Side-chain changes in a nanobody directed at an integron-associated effector binding protein

The site posed a problem of mixed chemistry: exposed tyrosines lay among acidic side chains, along strands bordered by loops and a helix. A binder had to cover the aromatic rings while providing partners for the polar groups around them. The target was an integron-associated effector binding protein domain-containing protein from Bacillota, possibly a single domain of it, and the binder was a 113-residue nanobody (VHH). All structures and binding effects described here were predicted by computation, and none was measured.

Target sequence: MQTIIIVLDPGELVNPDLDLRYCVPDRIAELTNDSIRDNGYDYIDTEEHKPGPLMGIWLETEDAGENWPAVLNILQMEKFRGNDLSKSAKIYISDHEADDIENCVLVYPQ

Starting nanobody sequence: QVQLQESGGGLVQPGGSLRLSCAASGTILGKRANGWYRQAPGKERELVASISSIVVIDYAESVEGRFTISRDNVKNTLYLQMNSLKPEDTAMYYCRDERGGSWGQGTQVTVSS

Predicted complex (target, then binder):
Amino acid sequence: MQTIIIVLDPGELVNPDLDLRYCVPDRIAELTNDSIRDNGYDYIDTEEHKPGPLMGIWLETEDAGENWPAVLNILQMEKFRGNDLSKSAKIYISDHEADDIENCVLVYPQ
Amino acid sequence: QVQLQESGGGLVQPGGSLRLSCAASGTILGKRANGWYRQAPGKERELVASISSIVVIDYAESVEGRFTISRDNVKNTLYLQMNSLKPEDTAMYYCRDERGGSWGQGTQVTVSS
Repeated sequence: MQTIIIVLDPGELVNPDLDLRYCVPDRIAELTNDSIRDNGYDYIDTEEHKPGPLMGIWLETEDAGENWPAVLNILQMEKFRGNDLSKSAKIYISDHEADDIENCVLVYPQ
Repeated sequence: QVQLQESGGGLVQPGGSLRLSCAASGTILGKRANGWYRQAPGKERELVASISSIVVIDYAESVEGRFTISRDNVKNTLYLQMNSLKPEDTAMYYCRDERGGSWGQGTQVTVSS
């Protein structure tokens, strides 16, 4: 399985709701008929001076390079808890199972 | 095969304490968030507490100040210390590893009124 990670900065969200860690991956799985599935959430520590850590939403899929544009499209087409996540989210991918962004490639924003 | 084994539930009086344990095998806790969830009869399963790989901890508002989550990475075990228990804490409690989405079988906590 390959990896897609959505990284959210709560400080950039109009409504930094913790339910995003559930509703975002659930909706993506629904809209992609489980071709892109929830693989959990975590917090990502940053070296920058930000109020608190970033939130990572892990997704698993057979081909991250082919499928990550669908994730971006969903974030662009729908609001989640009143947030337009496409305005500040970062998307990382890997061609293998990855537990951290250091082993992934940033694909959004380009 | 991933297995999460909860223990430590039981019957307790209001104001009492319980400590839940979740021993994991077939997975290593701490690669994603790990959490305790609960489900009371007729209600949806809800998050009670979570602990991230970097030890960022979140609690449901209803349990904050009373419950403490912790993880022992050597024993590969997740804990929930539950103090000042109330009748509304009565539920089946489940351990979850967010990596891979595994659930335990649950342990019943019943707080007598």

Residues were numbered sequentially along each chain, without an antibody numbering scheme. Every mutation was in the binder, and each step was compared with the parent sequence, meaning the best design up to that point.

Step 1. Ala33 to Val in CDR1 was combined with Val56 to Leu in CDR2. Ala33 had rested on target Tyr41 and shared a backbone hydrogen bond with it, while Val56 had touched target Tyr43 and Pro53. The modelled interface improved, and both mutations were carried forward. Val33 kept the backbone bond and reached target Tyr43 as well as Tyr41; Leu56 also lay against Tyr43. Elsewhere, binder Lys31 gained a salt bridge to target Asp99 and binder Glu98 a hydrogen bond to target Tyr22, while binder Asp58 and Arg99 lost polar contacts. Fuller coverage of the tyrosines may have outweighed those losses.

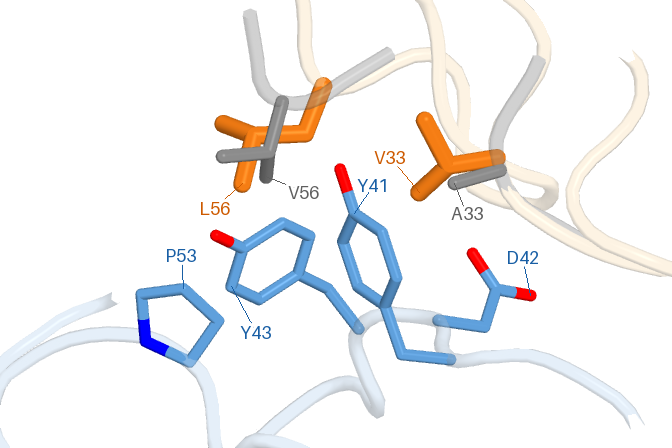
Ala33 to Val and Val56 to Leu near target Tyr41, Tyr43 and Pro53, with old side chains gray, new ones orange and target residues blue. Only one of the repeated predictions is pictured each time, with dashes for its possible hydrogen bonds; the text follows the consensus of the predictions, so the two can differ.

Step 2. In CDR3, Arg99 to Lys replaced a residue paired with target Glu97, and Gly100 to Ser replaced one that grazed target Asn39. The modelled interface improved, making this variant the parent sequence. Lys99 preserved the salt bridge and hydrogen-bonded to target Asn39 through both backbone and side chain. Binder Arg32 also gained a bond to Asn39, whereas Ser100 made no lasting contact. The richer bonding around Asn39 was a plausible cause, although neither mutation was tested alone.

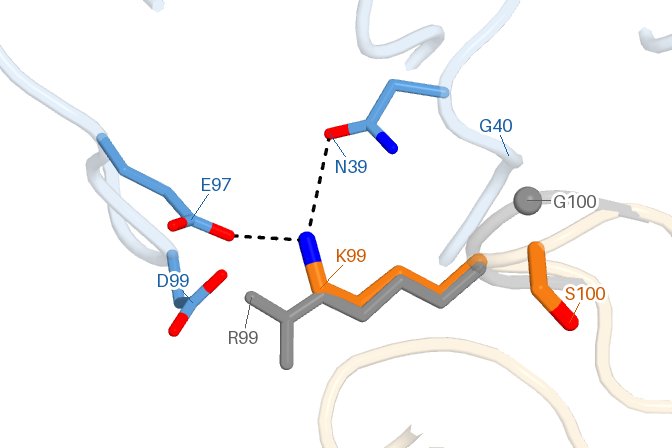
Arg99 to Lys and Gly100 to Ser beside target Asn39, Glu97 and Asp99.

Step 3. The mutations were Lys31 to Arg, Val33 to Thr and Leu56 to Thr. Lys31 had paired with target Asp99, Val33 had covered target Tyr41 and Tyr43, and Leu56 now sat against target Pro53. The modelled interface deteriorated sharply, so the parent sequence stood. Thr33 formed hydrogen bonds to target Asp42 but lost the backbone bond to Tyr41 and the contact with Tyr43. Arg31 only brushed Asp42, and Thr56 touched Tyr43. The new polar bonds apparently could not replace the backbone pairing and salt bridge.

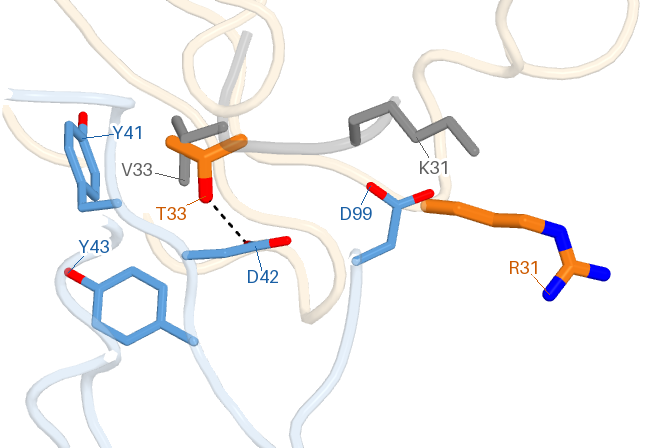
Val33 to Thr and Lys31 to Arg with target Tyr41, Asp42, Tyr43 and Asp99.

Step 4. Lys31 to Asn, Val33 to Lys and Ser52 to Glu altered the residues facing target Asp99, the Tyr41/Tyr43 pair and Tyr43, respectively. A large deterioration of the modelled interface followed, and the variant was dropped. No reliable binding pose emerged. Long, charged side chains may have fitted poorly where compact ones had met the rings.

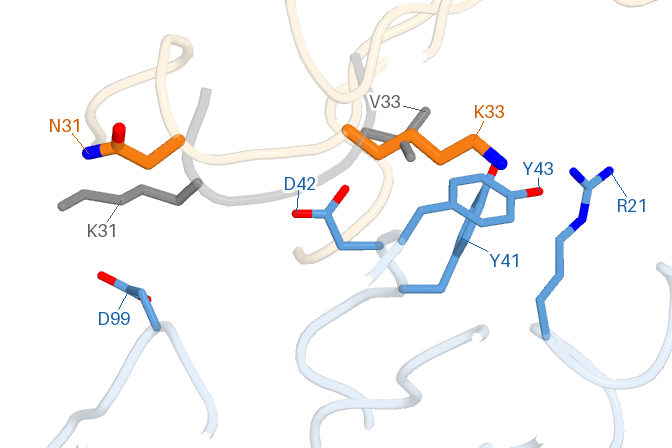
Lys31 to Asn and Val33 to Lys, overlaid on the parent pose near target Tyr41, Tyr43 and Asp99.

Step 5. Ser53 to Phe was paired with Glu98 to Ile. Ser53 had hydrogen-bonded to target Asp42, while Glu98 had bonded to target Tyr22 and lain against it and Tyr41. The modelled interface deteriorated markedly, and neither mutation was kept. The binder could not be placed with confidence, perhaps because neither hydrophobic side chain could supply the former hydrogen bonds.

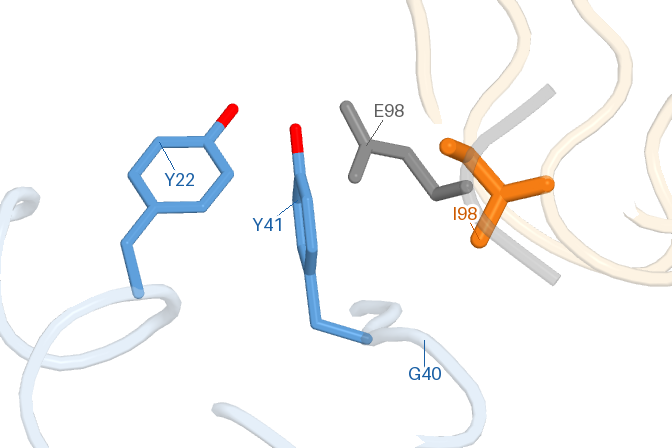
Glu98 to Ile beside target Tyr22, Gly40 and Tyr41.

Step 6. CDR2 received Ser52 to Ala, Ser53 to Gly and Leu56 to Ile, at positions that had contacted target Tyr43, Asp42 and Pro53, respectively. These modest chemical changes brought a large deterioration in the modelled interface and were discarded. The pose was uncertain. Removing the serine hydroxyl that bonded to Asp42 was one possible cause.

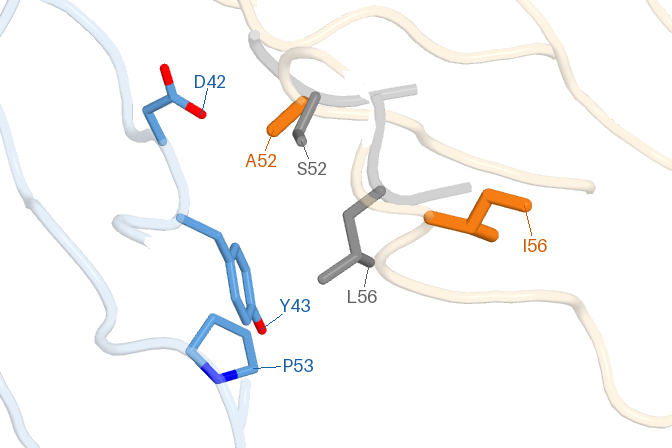
Leu56 to Ile and Ser52 to Ala near target Asp42, Tyr43 and Pro53.

Step 7. Ser53 to Gly was tried with Leu56 to Phe, changing the partners of target Asp42 and Pro53. The modelled interface deteriorated severely, leaving the parent sequence in place. Again there was no dependable pose. Loss of Ser53 was shared with steps 5 and 6, which suggested a role for its hydroxyl, though the bulk of Phe56 could also have interfered.

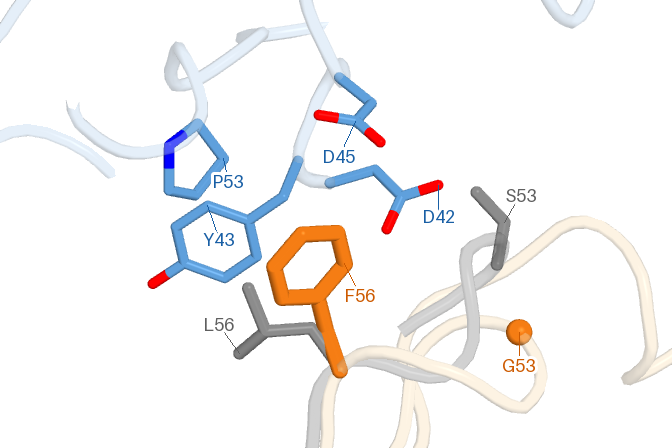
Leu56 to Phe and Ser53 to Gly, overlaid on the parent pose near target Asp42, Tyr43 and Pro53.

Step 8. This step combined Lys31 to Asn, Arg32 to Asn and Glu98 to Met. Both basic residues had paired with target Asp99, and Arg32 had also bonded to target Asn39 and lain across Gly40, Tyr41 and Trp58. Glu98 had bonded to target Tyr22. The modelled interface deteriorated greatly, and the variant was rejected. Its orientation remained unresolved. Short, neutral asparagines probably could not replace the charge and reach of the basic pair.

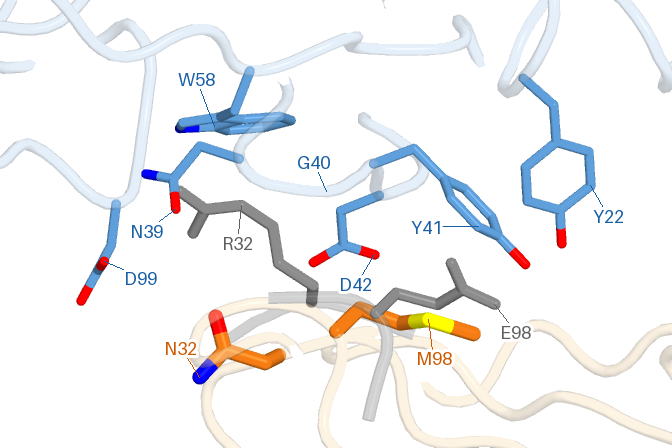
Arg32 to Asn and Glu98 to Met among target Tyr22, Asn39, Tyr41, Trp58 and Asp99.

Step 9. Val33 to Pro changed the backbone partner of target Tyr41, and Ile54 to Val shortened a side chain touching target Tyr43 and Asp45. The result was a steep deterioration of the modelled interface, and the parent sequence was retained. No credible pose was obtained. Proline lacks an amide hydrogen and restricts the backbone, so it may have disrupted the pairing with Tyr41.

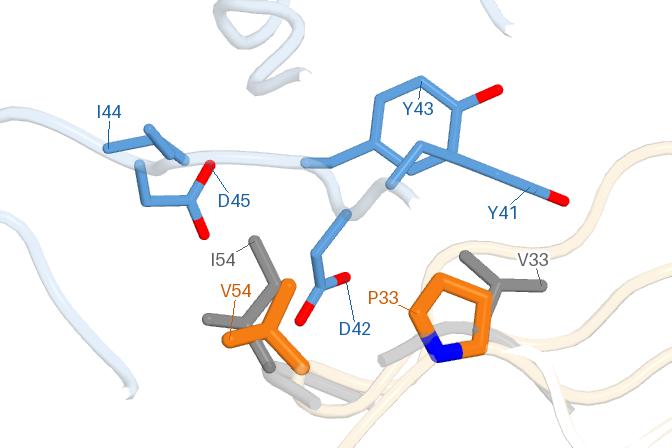
Val33 to Pro and Ile54 to Val along target Tyr41, Tyr43 and Asp45.

Step 10. Ile28 to Asn, at a CDR1 position with no persistent target contact, accompanied Lys31 to Arg, at the salt bridge to target Asp99. The modelled interface was essentially unchanged, and the mutations were not adopted. Arg31 paired with both target Glu97 and Asp99, while Asn28 stayed disengaged. Arginine thus appeared tolerable here, pointing toward the threonines, or the combination, as the difficulty in step 3.

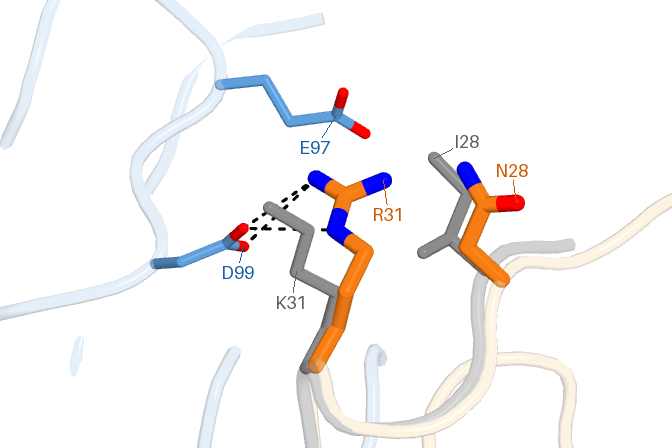
Lys31 to Arg and Ile28 to Asn, shown with target Glu97 and Asp99.

Step 11. Lys31 to Ser and Val33 to Ala trimmed the residues meeting target Asp99 and the Tyr41/Tyr43 pair, while Gly101 to Arg enlarged a CDR3 residue with no stable contact. The modelled interface deteriorated strongly, and all were discarded. Ser31 formed no salt bridge. Ala33 kept its backbone bond, but both it and binder Ile54 lost touch with target Tyr43. Arg101 bonded to the backbone of target Asp38 yet approached target Arg37. Reduced packing, the missing salt bridge and like-charge repulsion probably outweighed this bond and a new one from binder Tyr37 to target Arg21.

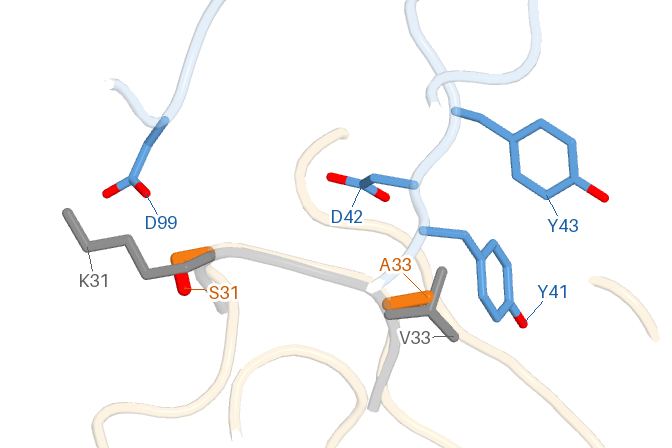
Val33 to Ala and Lys31 to Ser near target Tyr41, Tyr43 and Asp99.

Step 12. Arg32 to Ile and Val33 to Leu changed adjacent residues that had together contacted target Asn39, Gly40, Tyr41, Tyr43, Trp58 and Asp99. With this pair the modelled interface deteriorated sharply, and the parent sequence stayed. The complex had no well-defined pose. Isoleucine could not reproduce arginine's salt bridge, and leucine may have crowded the tyrosines.

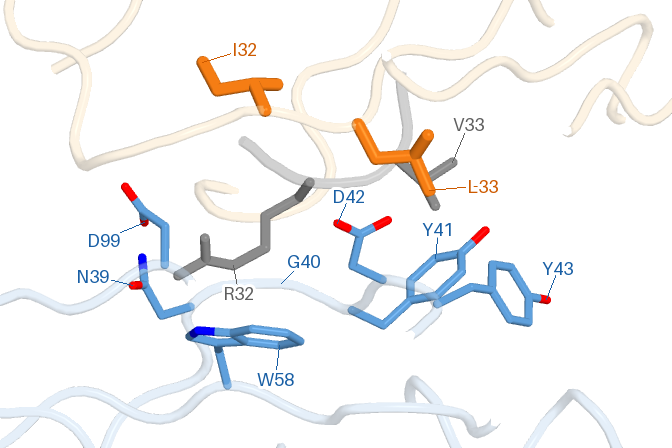
Arg32 to Ile and Val33 to Leu, overlaid on the parent pose near target Asn39, Tyr41, Tyr43, Trp58 and Asp99.

Step 13. Lys31 to His and Val33 to Lys replaced the partners of target Asp99 and of target Tyr41 and Tyr43. Deterioration of the modelled interface was severe, and the variant was set aside. Its placement was unreliable. Histidine is mostly uncharged at neutral pH, and moving the lysine to position 33 probably put charge where compact nonpolar packing was preferred.

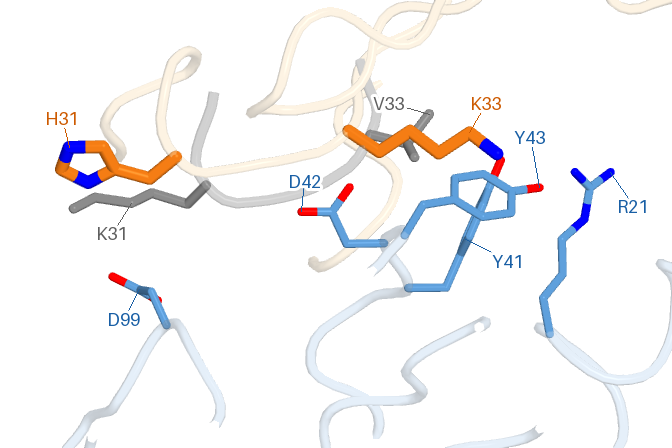
Lys31 to His and Val33 to Lys, overlaid on the parent pose near target Tyr41, Tyr43 and Asp99.

Step 14. Val33 to Phe, Leu56 to Ile and Glu98 to Arg were introduced together. The old residues had touched target Tyr41 and Tyr43, Pro53, and Tyr22 and Tyr41, respectively. The modelled interface deteriorated markedly, so none was retained. Without a trustworthy pose, excess bulk at position 33 and charge reversal at position 98 remained only candidate explanations.

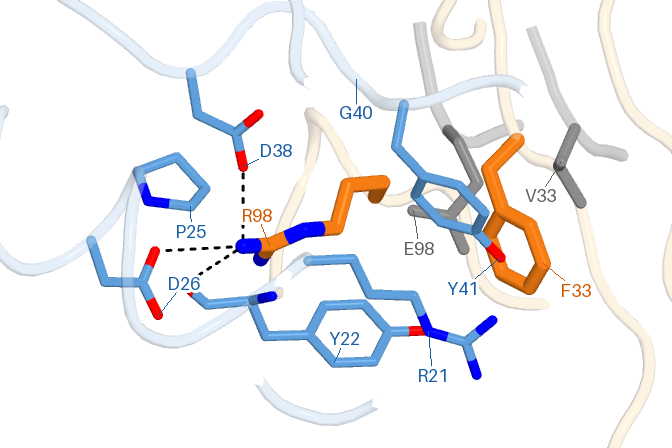
Glu98 to Arg and Val33 to Phe near target Arg21, Tyr22 and Tyr41.

Step 15. Lys31 to Tyr was combined with Lys99 to Ser. Lys31 had paired with target Asp99, and Lys99 had paired with target Glu97 and bonded to target Asn39. A large deterioration of the modelled interface ruled the variant out. No convincing pose was found, plausibly because two positive charges facing the acidic loop had been removed at once.

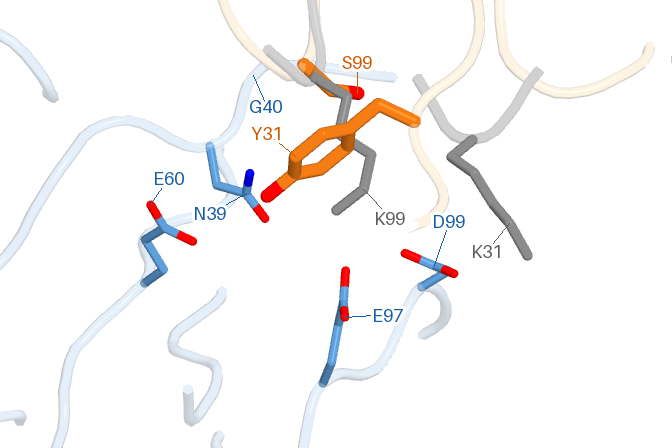
Lys31 to Tyr and Lys99 to Ser, overlaid on the parent pose near target Asn39, Glu97 and Asp99.

Step 16. Lys31 to Arg was combined with Ile54 to Glu and Val55 to Gly. Lys31 had paired with target Asp99, Ile54 had touched target Tyr43 and Asp45, and Val55 had made no regular contact. The modelled interface improved, and this variant became the parent sequence. Arg31 bridged target Glu97 and Asp99, Glu54 scarcely reached Asp45, and Gly55 remained free. Binder Val33 gained contact with target Asp42, and binder Tyr37 and Arg96 gained hydrogen bonds to target Arg21 and Tyr22, respectively, although binder Lys99 lost its backbone bond to target Asn39. Because Arg31 had brought no gain in step 10, the CDR2 mutations may have helped the binder settle differently; their own contacts did not explain the result.

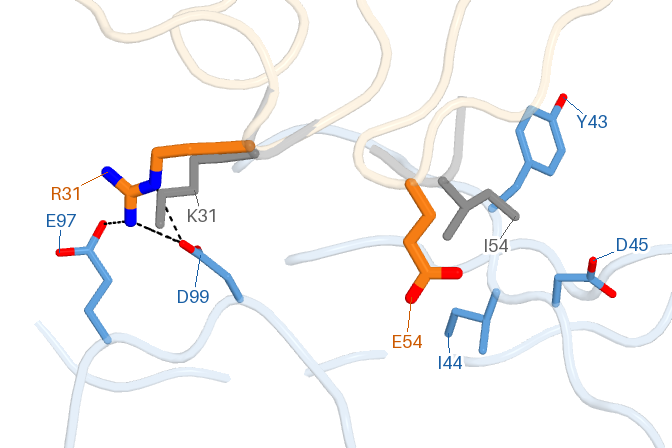
Lys31 to Arg and Ile54 to Glu with target Tyr43, Asp45, Glu97 and Asp99.

Step 17. The mutations were Arg32 to Trp, Ser53 to Asn and Lys99 to Leu. Arg32 and Lys99 had bonded to target Asn39 and paired with target Asp99 and Glu97, respectively, while Ser53 had bonded to target Asp42. The modelled interface deteriorated greatly, and the parent sequence was kept. The binder found no secure pose. As in step 15, the loss of positive charge opposite the acidic loop was a likely contributor.

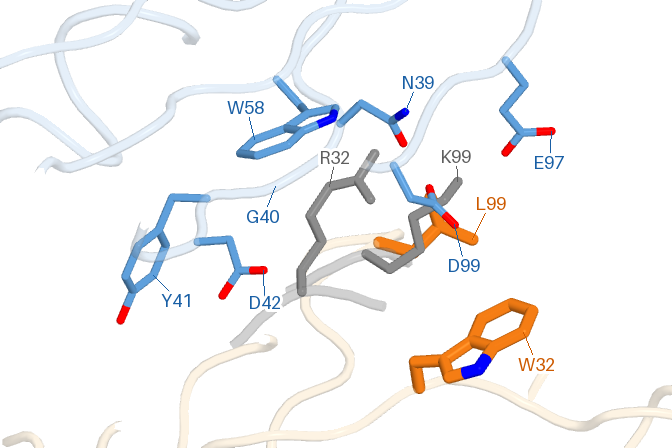
Arg32 to Trp and Lys99 to Leu, overlaid on the parent pose near target Asn39, Trp58, Glu97 and Asp99.

Step 18. Arg31 to Lys, Val33 to Ala and Lys99 to Arg restored starting residues. Arg31 had bridged target Glu97 and Asp99, Val33 had touched target Tyr41, Asp42 and Tyr43, and Lys99 had engaged target Asn39 and Glu97. The modelled interface deteriorated sharply, and the reversions were rejected. Lys31 paired only with Asp99, while Arg99 kept the bonds to Asn39 and Glu97. Ala33 retained its backbone bond to Tyr41 and added one to Asp42, but no longer reached Tyr43. As in step 11, thinner coverage of that ring may have contributed.

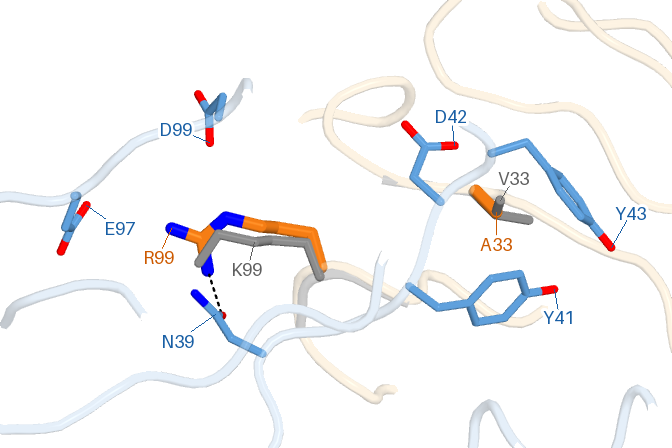
Val33 to Ala and Lys99 to Arg near target Asn39, Tyr41, Tyr43 and Glu97.

The best design overall came from step 16. Its interface was predicted with confidence and was greatly improved over the start. It carried Lys31 to Arg, Ala33 to Val, Ile54 to Glu, Val55 to Gly, Val56 to Leu, Arg99 to Lys and Gly100 to Ser.

Final nanobody sequence: QVQLQESGGGLVQPGGSLRLSCAASGTILGRRVNGWYRQAPGKERELVASISSEGLIDYAESVEGRFTISRDNVKNTLYLQMNSLKPEDTAMYYCRDEKSGSWGQGTQVTVSS

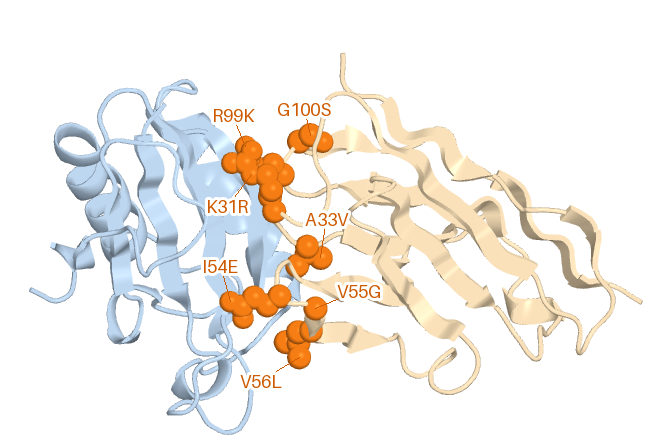
The whole final complex, with the target pale blue, the binder pale orange and side chains that differ from the start as orange spheres.

The predictions favoured a binder that paired with the backbone of target Tyr41 and covered Tyr41 and Tyr43 with a compact nonpolar side chain, best supplied by Val33. They also favoured positive charge opposite target Glu97 and Asp99, from binder Arg or Lys at position 31, Arg32 and Lys99, with Arg32 additionally spanning target Asn39 and Trp58. In CDR2, small Ser52 and nonpolar Leu56 met target Tyr43, and the Ser53 hydroxyl served target Asp42. Binder Tyr37, Arg96 and Glu98 offered hydrogen bonds to the target helix around Tyr22. Because mutations were always made in groups, these individual preferences remained inferences. The predictions disfavoured variants that neutralised the basic residues, replaced Ser53 or Glu98, put arginine at binder position 101 near target Arg37, or made position 33 smaller, bulkier, polar, charged or proline.